# Substitutions in a minibinder against a Chloroflexota ATPase

The surface this binder covers is a patch of β-strands flanked by helices and loops, with both hydrophobic and charged side chains. It belongs to an ATPase from Chloroflexota, of which the sequence below may be one domain.

Target: MAKKGGKDTPRLGKQPPRYRFFLNPYQDVRFSTCPQCSNKTGQRKLPLFIHIEPRQPLLLNKTCRYCPHCDLLIAHQNELDEIITRVFTVLNPEVVGNKYLVVGTLDRADWKRIDQQKPPIQDSIEALHDFQEEVMFKPMGGWRR

Starting binder, 93 residues: QDEEDNDNDNDNDNESVEAVDDGDLINLGKGVSMLVIYRKDLSLEVLLRMIRIYLSQARRTTDREKRRRYLRLAEATYEVAVPTAIREYRAAQ

Modelled complex:
């Protein structure tokens, strides 16, 4: 059982931590079944809060895989890499190819508000749900695309 | 649960639309959007919170590569925080 009530875990956002997170490095594996429980995954589109080294934060509203049984959100590294490269080749080539961290998410309702009302960026950071944990899974012989 | 009520998303994240830097929000087509956060738009309070988080994560991780990444992020954030503090002090004069 995860302990999430104390103040011993600093967070960037103000919202409660949400989702276990797996950044999938395997280009050929989509995890249409959950790597933890083997149930089917669905899709969930939500903003990912990403920090590109050394100092380029961004929010990327992106479709992810989601396992509701494990509360596991899965993003595909090759897809994030491609989008980030495409954008920052134009905007800030110095960060292209740099490593990045995915910190957490915003709710879909909050992204809809941002798209419509364009509030100050500090409001978006306040809406952030840091991930509860980062997890890694390896493909096994039974995985399917 | 905060999941959307109906879902018309699909896996088509590619699109021929160019990335347009019109400030805060970049539409990439197929429902993919990016909000680029510019360092000059962050307050000192937010920058200091970011530094604290990165340092805390560096202490908590057992992965040496992740630790180095968090320390680099903290250092880069500190480099922005100093001029931001000067600007806020001057604006308060």
């Amino acid at each position: 059982m995860a302990k999430k009530g104390g103040k011993d875990t600093p967070r960037l956002g103000k919202q409660p931590p949400r989702y276990r997170f797996f950044l999938n490095p395997y280009q050929d594996v989509r995890f249409s079944t959950c790597p933890q429980c083997s149930n089917k995954t669905g899709q969930r589109k939500l903003p990912l809060f990403i920090h590109i080294e050394p100092r380029q934060p961004l929010l990327l509203n992106k479709t992810c895989r989601y396992c509701p049984h494990c509360d596991l959100l899965i993003a595909h590294q090759n897809e994030l890499d491609e989008i980030i490269t495409r954008v920052f080749t134009v905007l800030n080539p110095e960060v292209v190819g740099n490593k990045y961290l995915v910190v957490g998410t915003l709710d879909r309702a909050d992204w809809k508000r941002i798209d419509q009302q364009k509030p100050p960026i500090q409001d978006s950071i306040e809406a952030l749900h840091d991930f509860q944990e980062e997890v890694m899974f390896k493909p096994m012989g039974g995985w399917r695309r | 649960q905060d999941e959307e009520d109906n879902d018309n998303d699909n896996d088509n994240d590619n699109e021929s639309v160019e990335a347009v830097d019109d400030g805060d929000l970049i539409n990439l087509g197929k429902g993919v959007s990016m909000l680029v956060i510019y360092r000059k738009d962050l307050s000192l309070e937010v920058l200091l919170r970011m530094i604290r988080i990165y340092l805390s994560q560096a202490r908590r991780t057992t992965d040496r590569e992740k630790r180095r990444r968090y320390l680099r992020l903290a250092e880069a954030t500190y480099e922005v925080a100093v001029p931001t503090a000067i600007r806020e002090y001057r604006a308060a004069q």

All structures and binding changes here are computed predictions, not laboratory observations. Each step makes one substitution in the parent, meaning the best binder so far.

## Step 1: I37N

I37 lies in a loop, and its partners are unknown because the starting binder cannot be placed reliably on the target. Does I37N bind worse than the parent?

Prediction: No, it is about equivalent. The placement stays uncertain with polar asparagine, and I37 is kept.

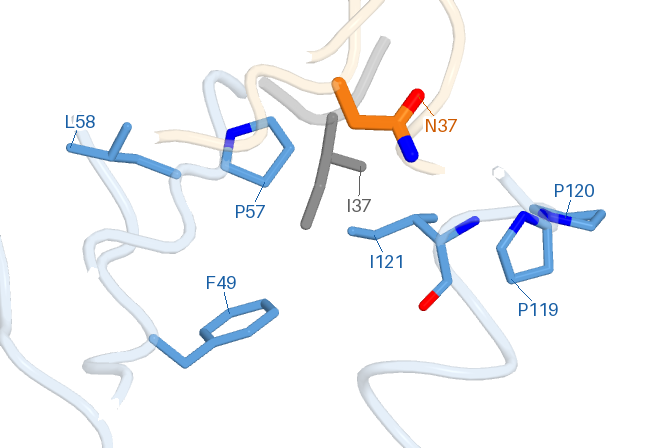
I37N near target F49, P57, L58 and I121, with the old side chain gray, the new one orange and target residues blue. Only one of the repeated predictions is pictured each time, with dashes for its possible hydrogen bonds; the text goes by what most predictions agree on, which may be fewer bonds.

## Step 2: L35V

L35, in the second strand, also has no dependable contacts. What change in binding follows L35V?

Prediction: None. Valine generally suits strands, but it does not settle the binder's position, so L35 stays.

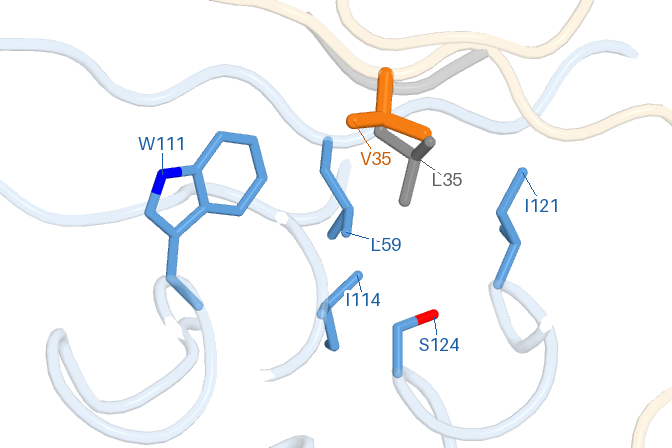
L35V with target L59, W111 and I114.

## Step 3: G31R

G31 is a loop glycine whose partners are likewise unclear. How would you describe the impact of G31R?

Prediction: Negative, most likely. No reliable contacts explain this, though the loop may need glycine's flexibility or small size. G31 stays.

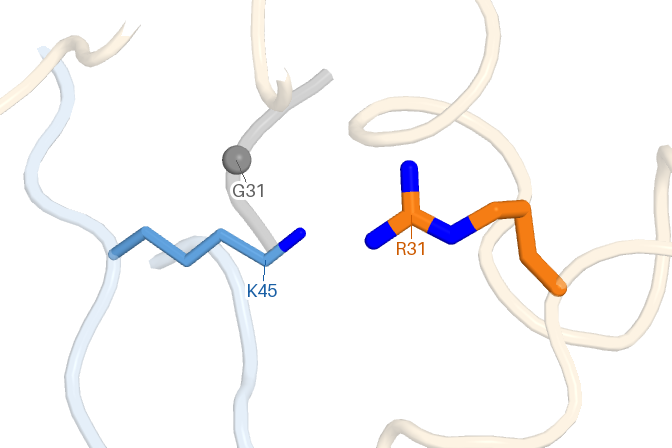
G31R with target K45, the old binder overlaid on the new pose.

## Step 4: D9W

D9 sits in the acidic N-terminal loop, with no known partner. Is D9W harmful or helpful to the complex?

Prediction: Neither; roughly neutral. The large ring finds no dependable site, and the starting design remains the parent.

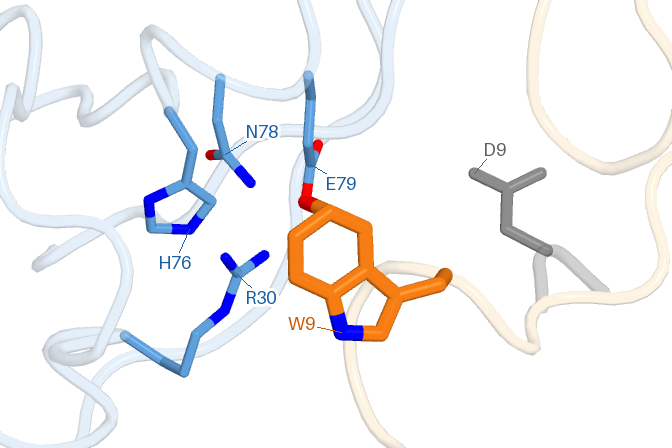
D9W in overlay, with target R30, H76, N78 and E79.

## Step 5: I53F

I53 belongs to the first helix, its contacts undetermined. Does I53F retain, exceed or fall short of the parent's binding?

Prediction: It exceeds it by far. The binder now takes a defined position, with F53 against target R11, L12, V103 and D130. The aromatic ring probably fills this partly hydrophobic site better than isoleucine can, anchoring the helix. I53F is carried forward.

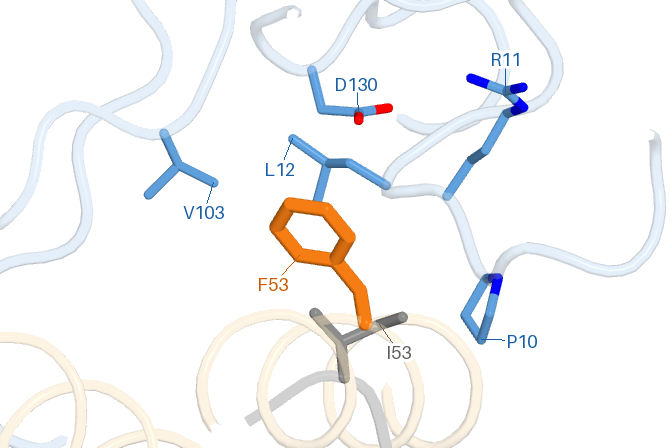
I53F with target P10, R11, L12, V103 and D130.

## Step 6: E4D

E4, in the N-terminal loop, just grazes target K40. Is the E4D variant a poorer binder than the parent?

Prediction: No, they are comparable. The shorter aspartate has no lasting contact, suggesting that K40 contributes little. E4 stays.

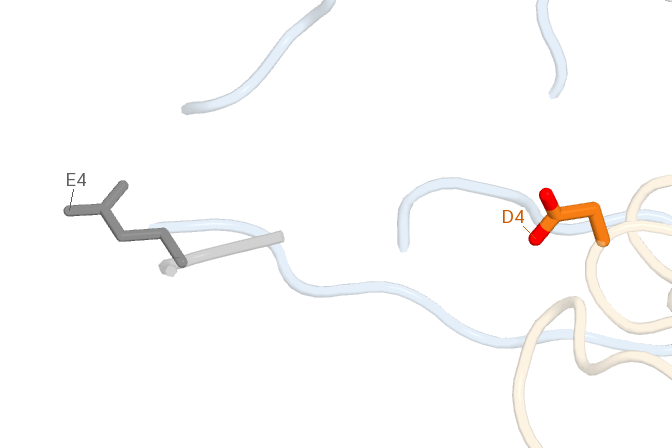
E4D in overlay, with no target residue close enough to draw.

## Step 7: N12Y

N12, further along that loop, has no consistent target partner. What verdict sums up the effect of N12Y on binding?

Prediction: None. Tyrosine rests against target R108, but ordering a mobile loop may cost as much as the contact supplies. The parent is unchanged.

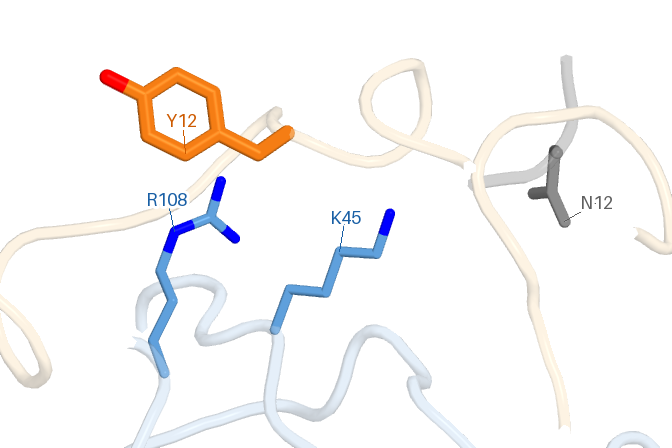
N12Y in overlay, with target K45 and R108.

## Step 8: A76G

A76, in the second helix, sits against target P54. What is the impact of A76G on binding?

Prediction: Positive, most likely. Glycine only brushes target P54 and R55, but binder D41 now meets target I121, and binder R72 meets target E53. Although glycine usually destabilizes helices, removing the methyl group may let the binder seat more closely. A76G joins I53F in the parent.

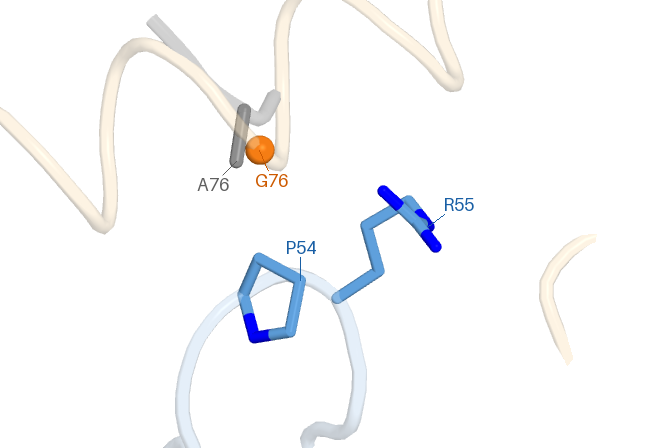
A76G with target P54 and R55.

## Step 9: R49M

R49, in the first helix, lies against target L12 and G13, near the target's similarly positive K14. Does R49M harm or help the complex?

Prediction: Neither. Methionine keeps only the G13 contact, while binder E4 gains a salt bridge to target R18 but approaches the target's acidic D107. Gains and losses may cancel, and R49 stays.

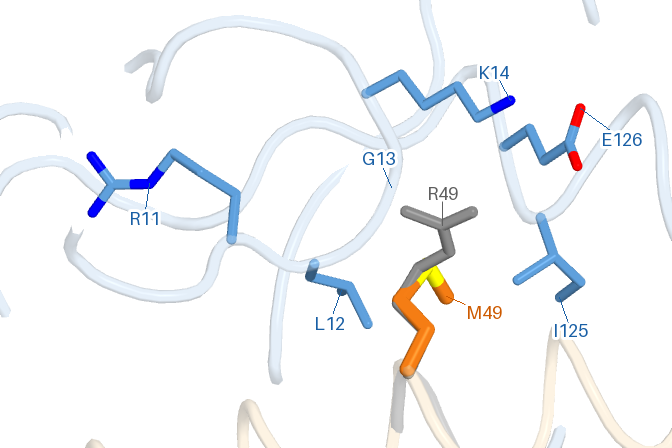
R49M with target L12, G13 and K14.

## Step 10: E45A

E45, in the same helix, hydrogen-bonds to target Q122 near the negative charge of target E126. Does E45A match, surpass or trail the parent's binding?

Prediction: It matches it. Alanine makes no persistent contact, but the backbone of binder D41 now bonds to Q122, and binder R69 nears the like charge of target K99. The replacement bond and reduced acidic repulsion may offset the costs. E45 is kept.

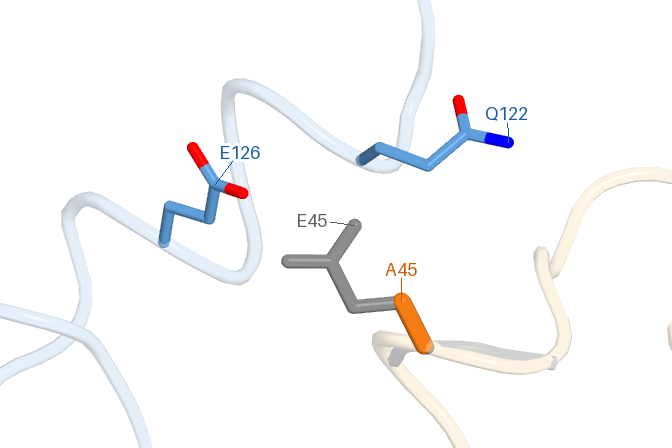
E45A with target Q122 and E126.

## Step 11: V46I

Neighboring V46 nestles against target Q122 and I125. Does V46I weaken binding?

Prediction: No, it is much the same. Isoleucine touches the same residues, so its extra carbon apparently adds little. V46 stays.

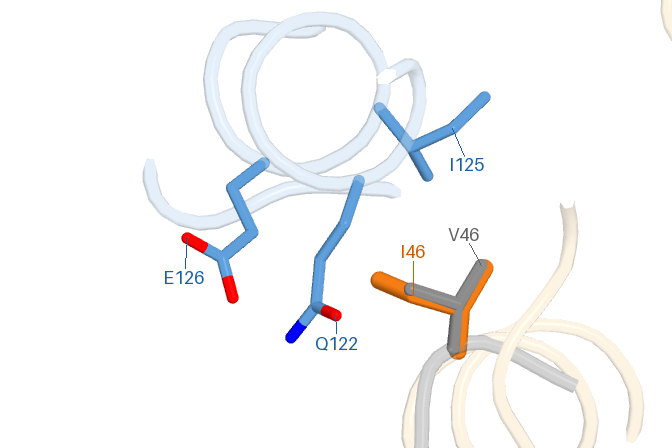
V46I with target Q122, I125 and E126.

## Step 12: G31Y

In the current parent, the backbone of loop residue G31 hydrogen-bonds to target K45. What is the binding consequence of G31Y?

Prediction: Decline. Tyrosine lies against target E82, I83 and R86, and the binder shifts. The backbone bond with target N61 passes from binder S33 to M34, which trades target L58 for I83. Binder V32 gains target V87, while binder L25 loses target W111. The bulky ring seems to pull the strand pairing out of register. As with G31R, glycine appears to fit this loop better, and it stays.

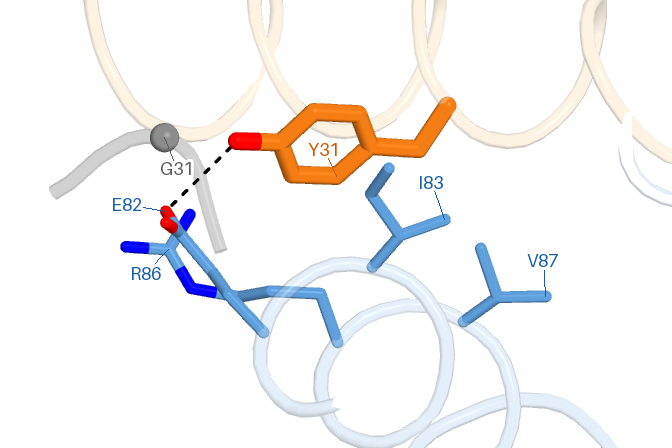
G31Y in overlay, with target E82, I83, R86 and V87.

## Step 13: A19Y

Loop residue A19 makes glancing contact with target D115. How would you rate the effect of A19Y?

Prediction: Negligible, most likely. Tyrosine finds no stable partner, perhaps because it faces solvent. A19 stays.

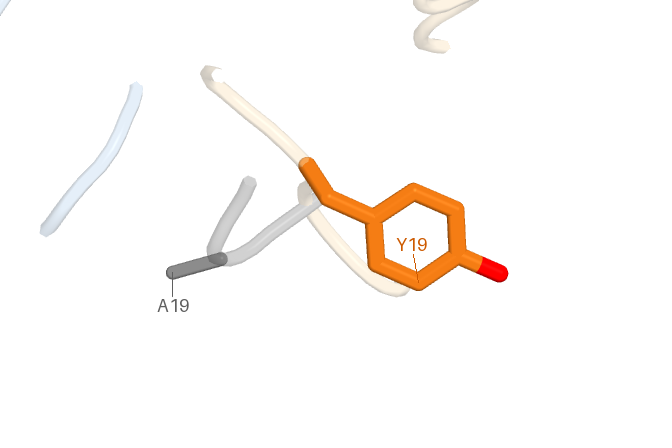
A19Y in overlay, with no target residue near enough to show.

## Step 14: R69Q

R69, in the second helix, forms a salt bridge with target E53, touches target K99 and L101, and hydrogen-bonds to the backbone of target Y100. Is R69Q helpful or harmful?

Prediction: Roughly neutral. Glutamine keeps only the L101 contact, so arginine's polar interactions may barely repay the cost of shedding water. The parent keeps R69.

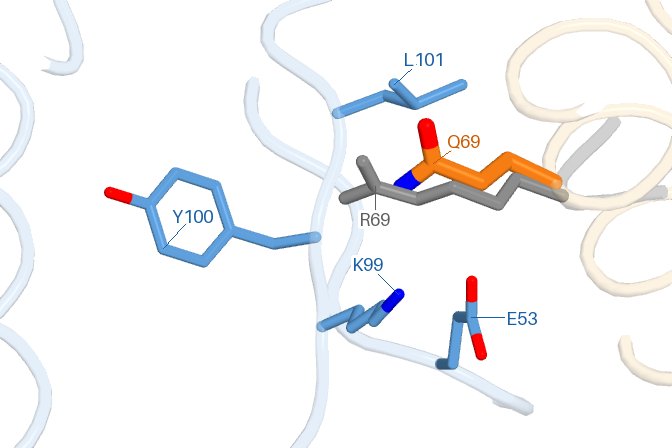
R69Q with target E53, K99, Y100 and L101.

## Step 15: R49K

R49 still contacts target L12 and G13, close to target K14. Does R49K retain, exceed or fall short of the parent's binding?

Prediction: It retains it. Lysine only skims L12. Together with R49M, this suggests that neither charge nor exact packing matters much here. R49 remains.

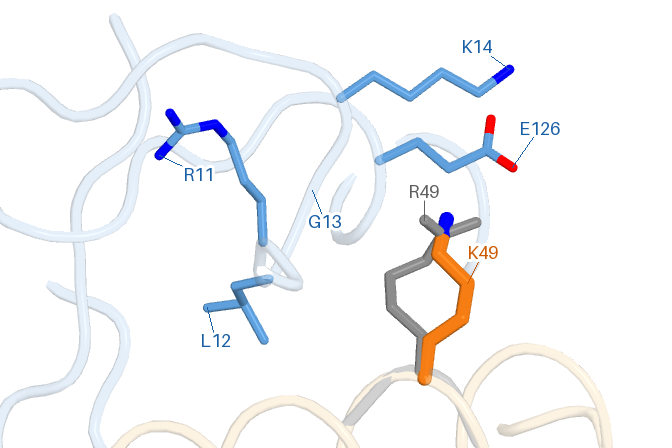
R49K with target L12, G13 and K14.

## Step 16: E15D

Loop residue E15 has no sustained contact with the target. Is E15D worse at binding than the parent?

Prediction: No, it is about equal. Aspartate forms salt bridges with target K45 and R108, but water and loop motion probably limit their value. E15 stays.

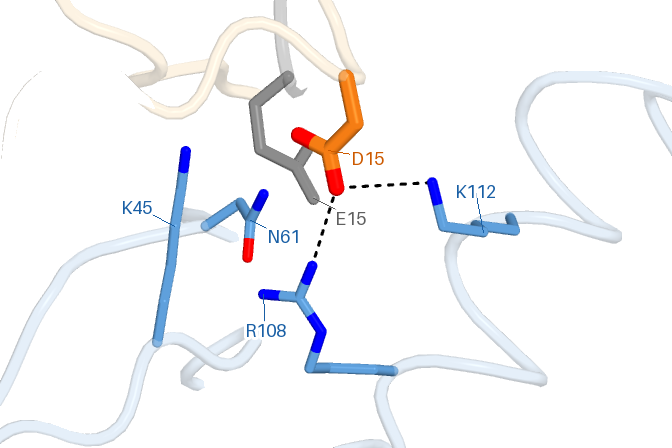
E15D with target K45, N61, R108 and K112.

## Step 17: R69N

R69 again starts out engaging target E53, K99, Y100 and L101. Which verdict describes the change in binding with R69N?

Prediction: None. Like glutamine, asparagine touches only L101, further suggesting that the salt bridge is dispensable. The parent stands.

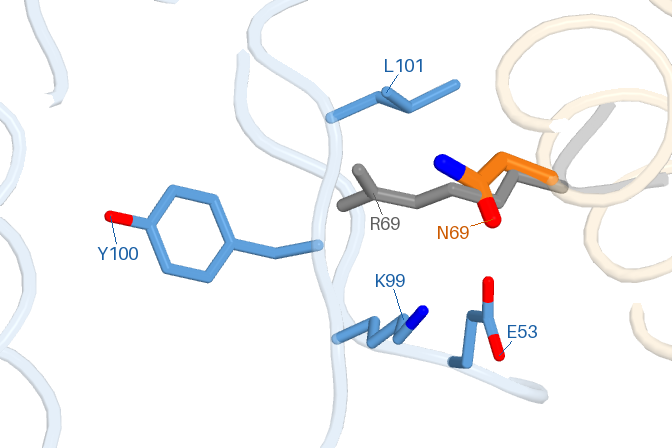
R69N with target E53, K99, Y100 and L101.

## The design with I53F and A76G

The highest-ranked design carries I53F and A76G. It has a confidently modelled interface and is predicted to bind far better than the start.

Final binder: QDEEDNDNDNDNDNESVEAVDDGDLINLGKGVSMLVIYRKDLSLEVLLRMIRFYLSQARRTTDREKRRRYLRLAEGTYEVAVPTAIREYRAAQ

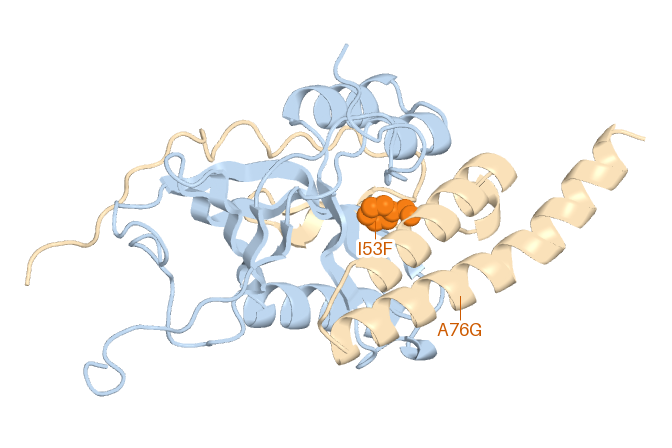
The whole complex, with the target pale blue, the binder pale orange and the I53F and A76G positions as orange spheres.

## What does this target want from a binder?

Above all, the predictions favor an aromatic phenylalanine at binder position 53, against target R11, L12, V103 and D130. They also prefer glycine to alanine at position 76, opposite target P54, and favor keeping glycine at position 31.

In the modelled complex, binder S33, L35 and I37 pair backbone to backbone with target N61, L59 and P57. Hydrophobic side chains support this pairing: binder M34 meets target L58, L60, V87 and F88, binder L35 meets target W111, and binder I37 meets target F49 and I121. Their importance is inferred from contacts, since the neutral L35V and I37N results come from a binder with no defined position.

The predictions argue against bulky residues at position 31 and, by inference, against disturbing the strand pairing. They tolerate the substitutions tried at positions 45, 46, 49 and 69, and give little reward for extra salt bridges or aromatic contacts from the N-terminal loop.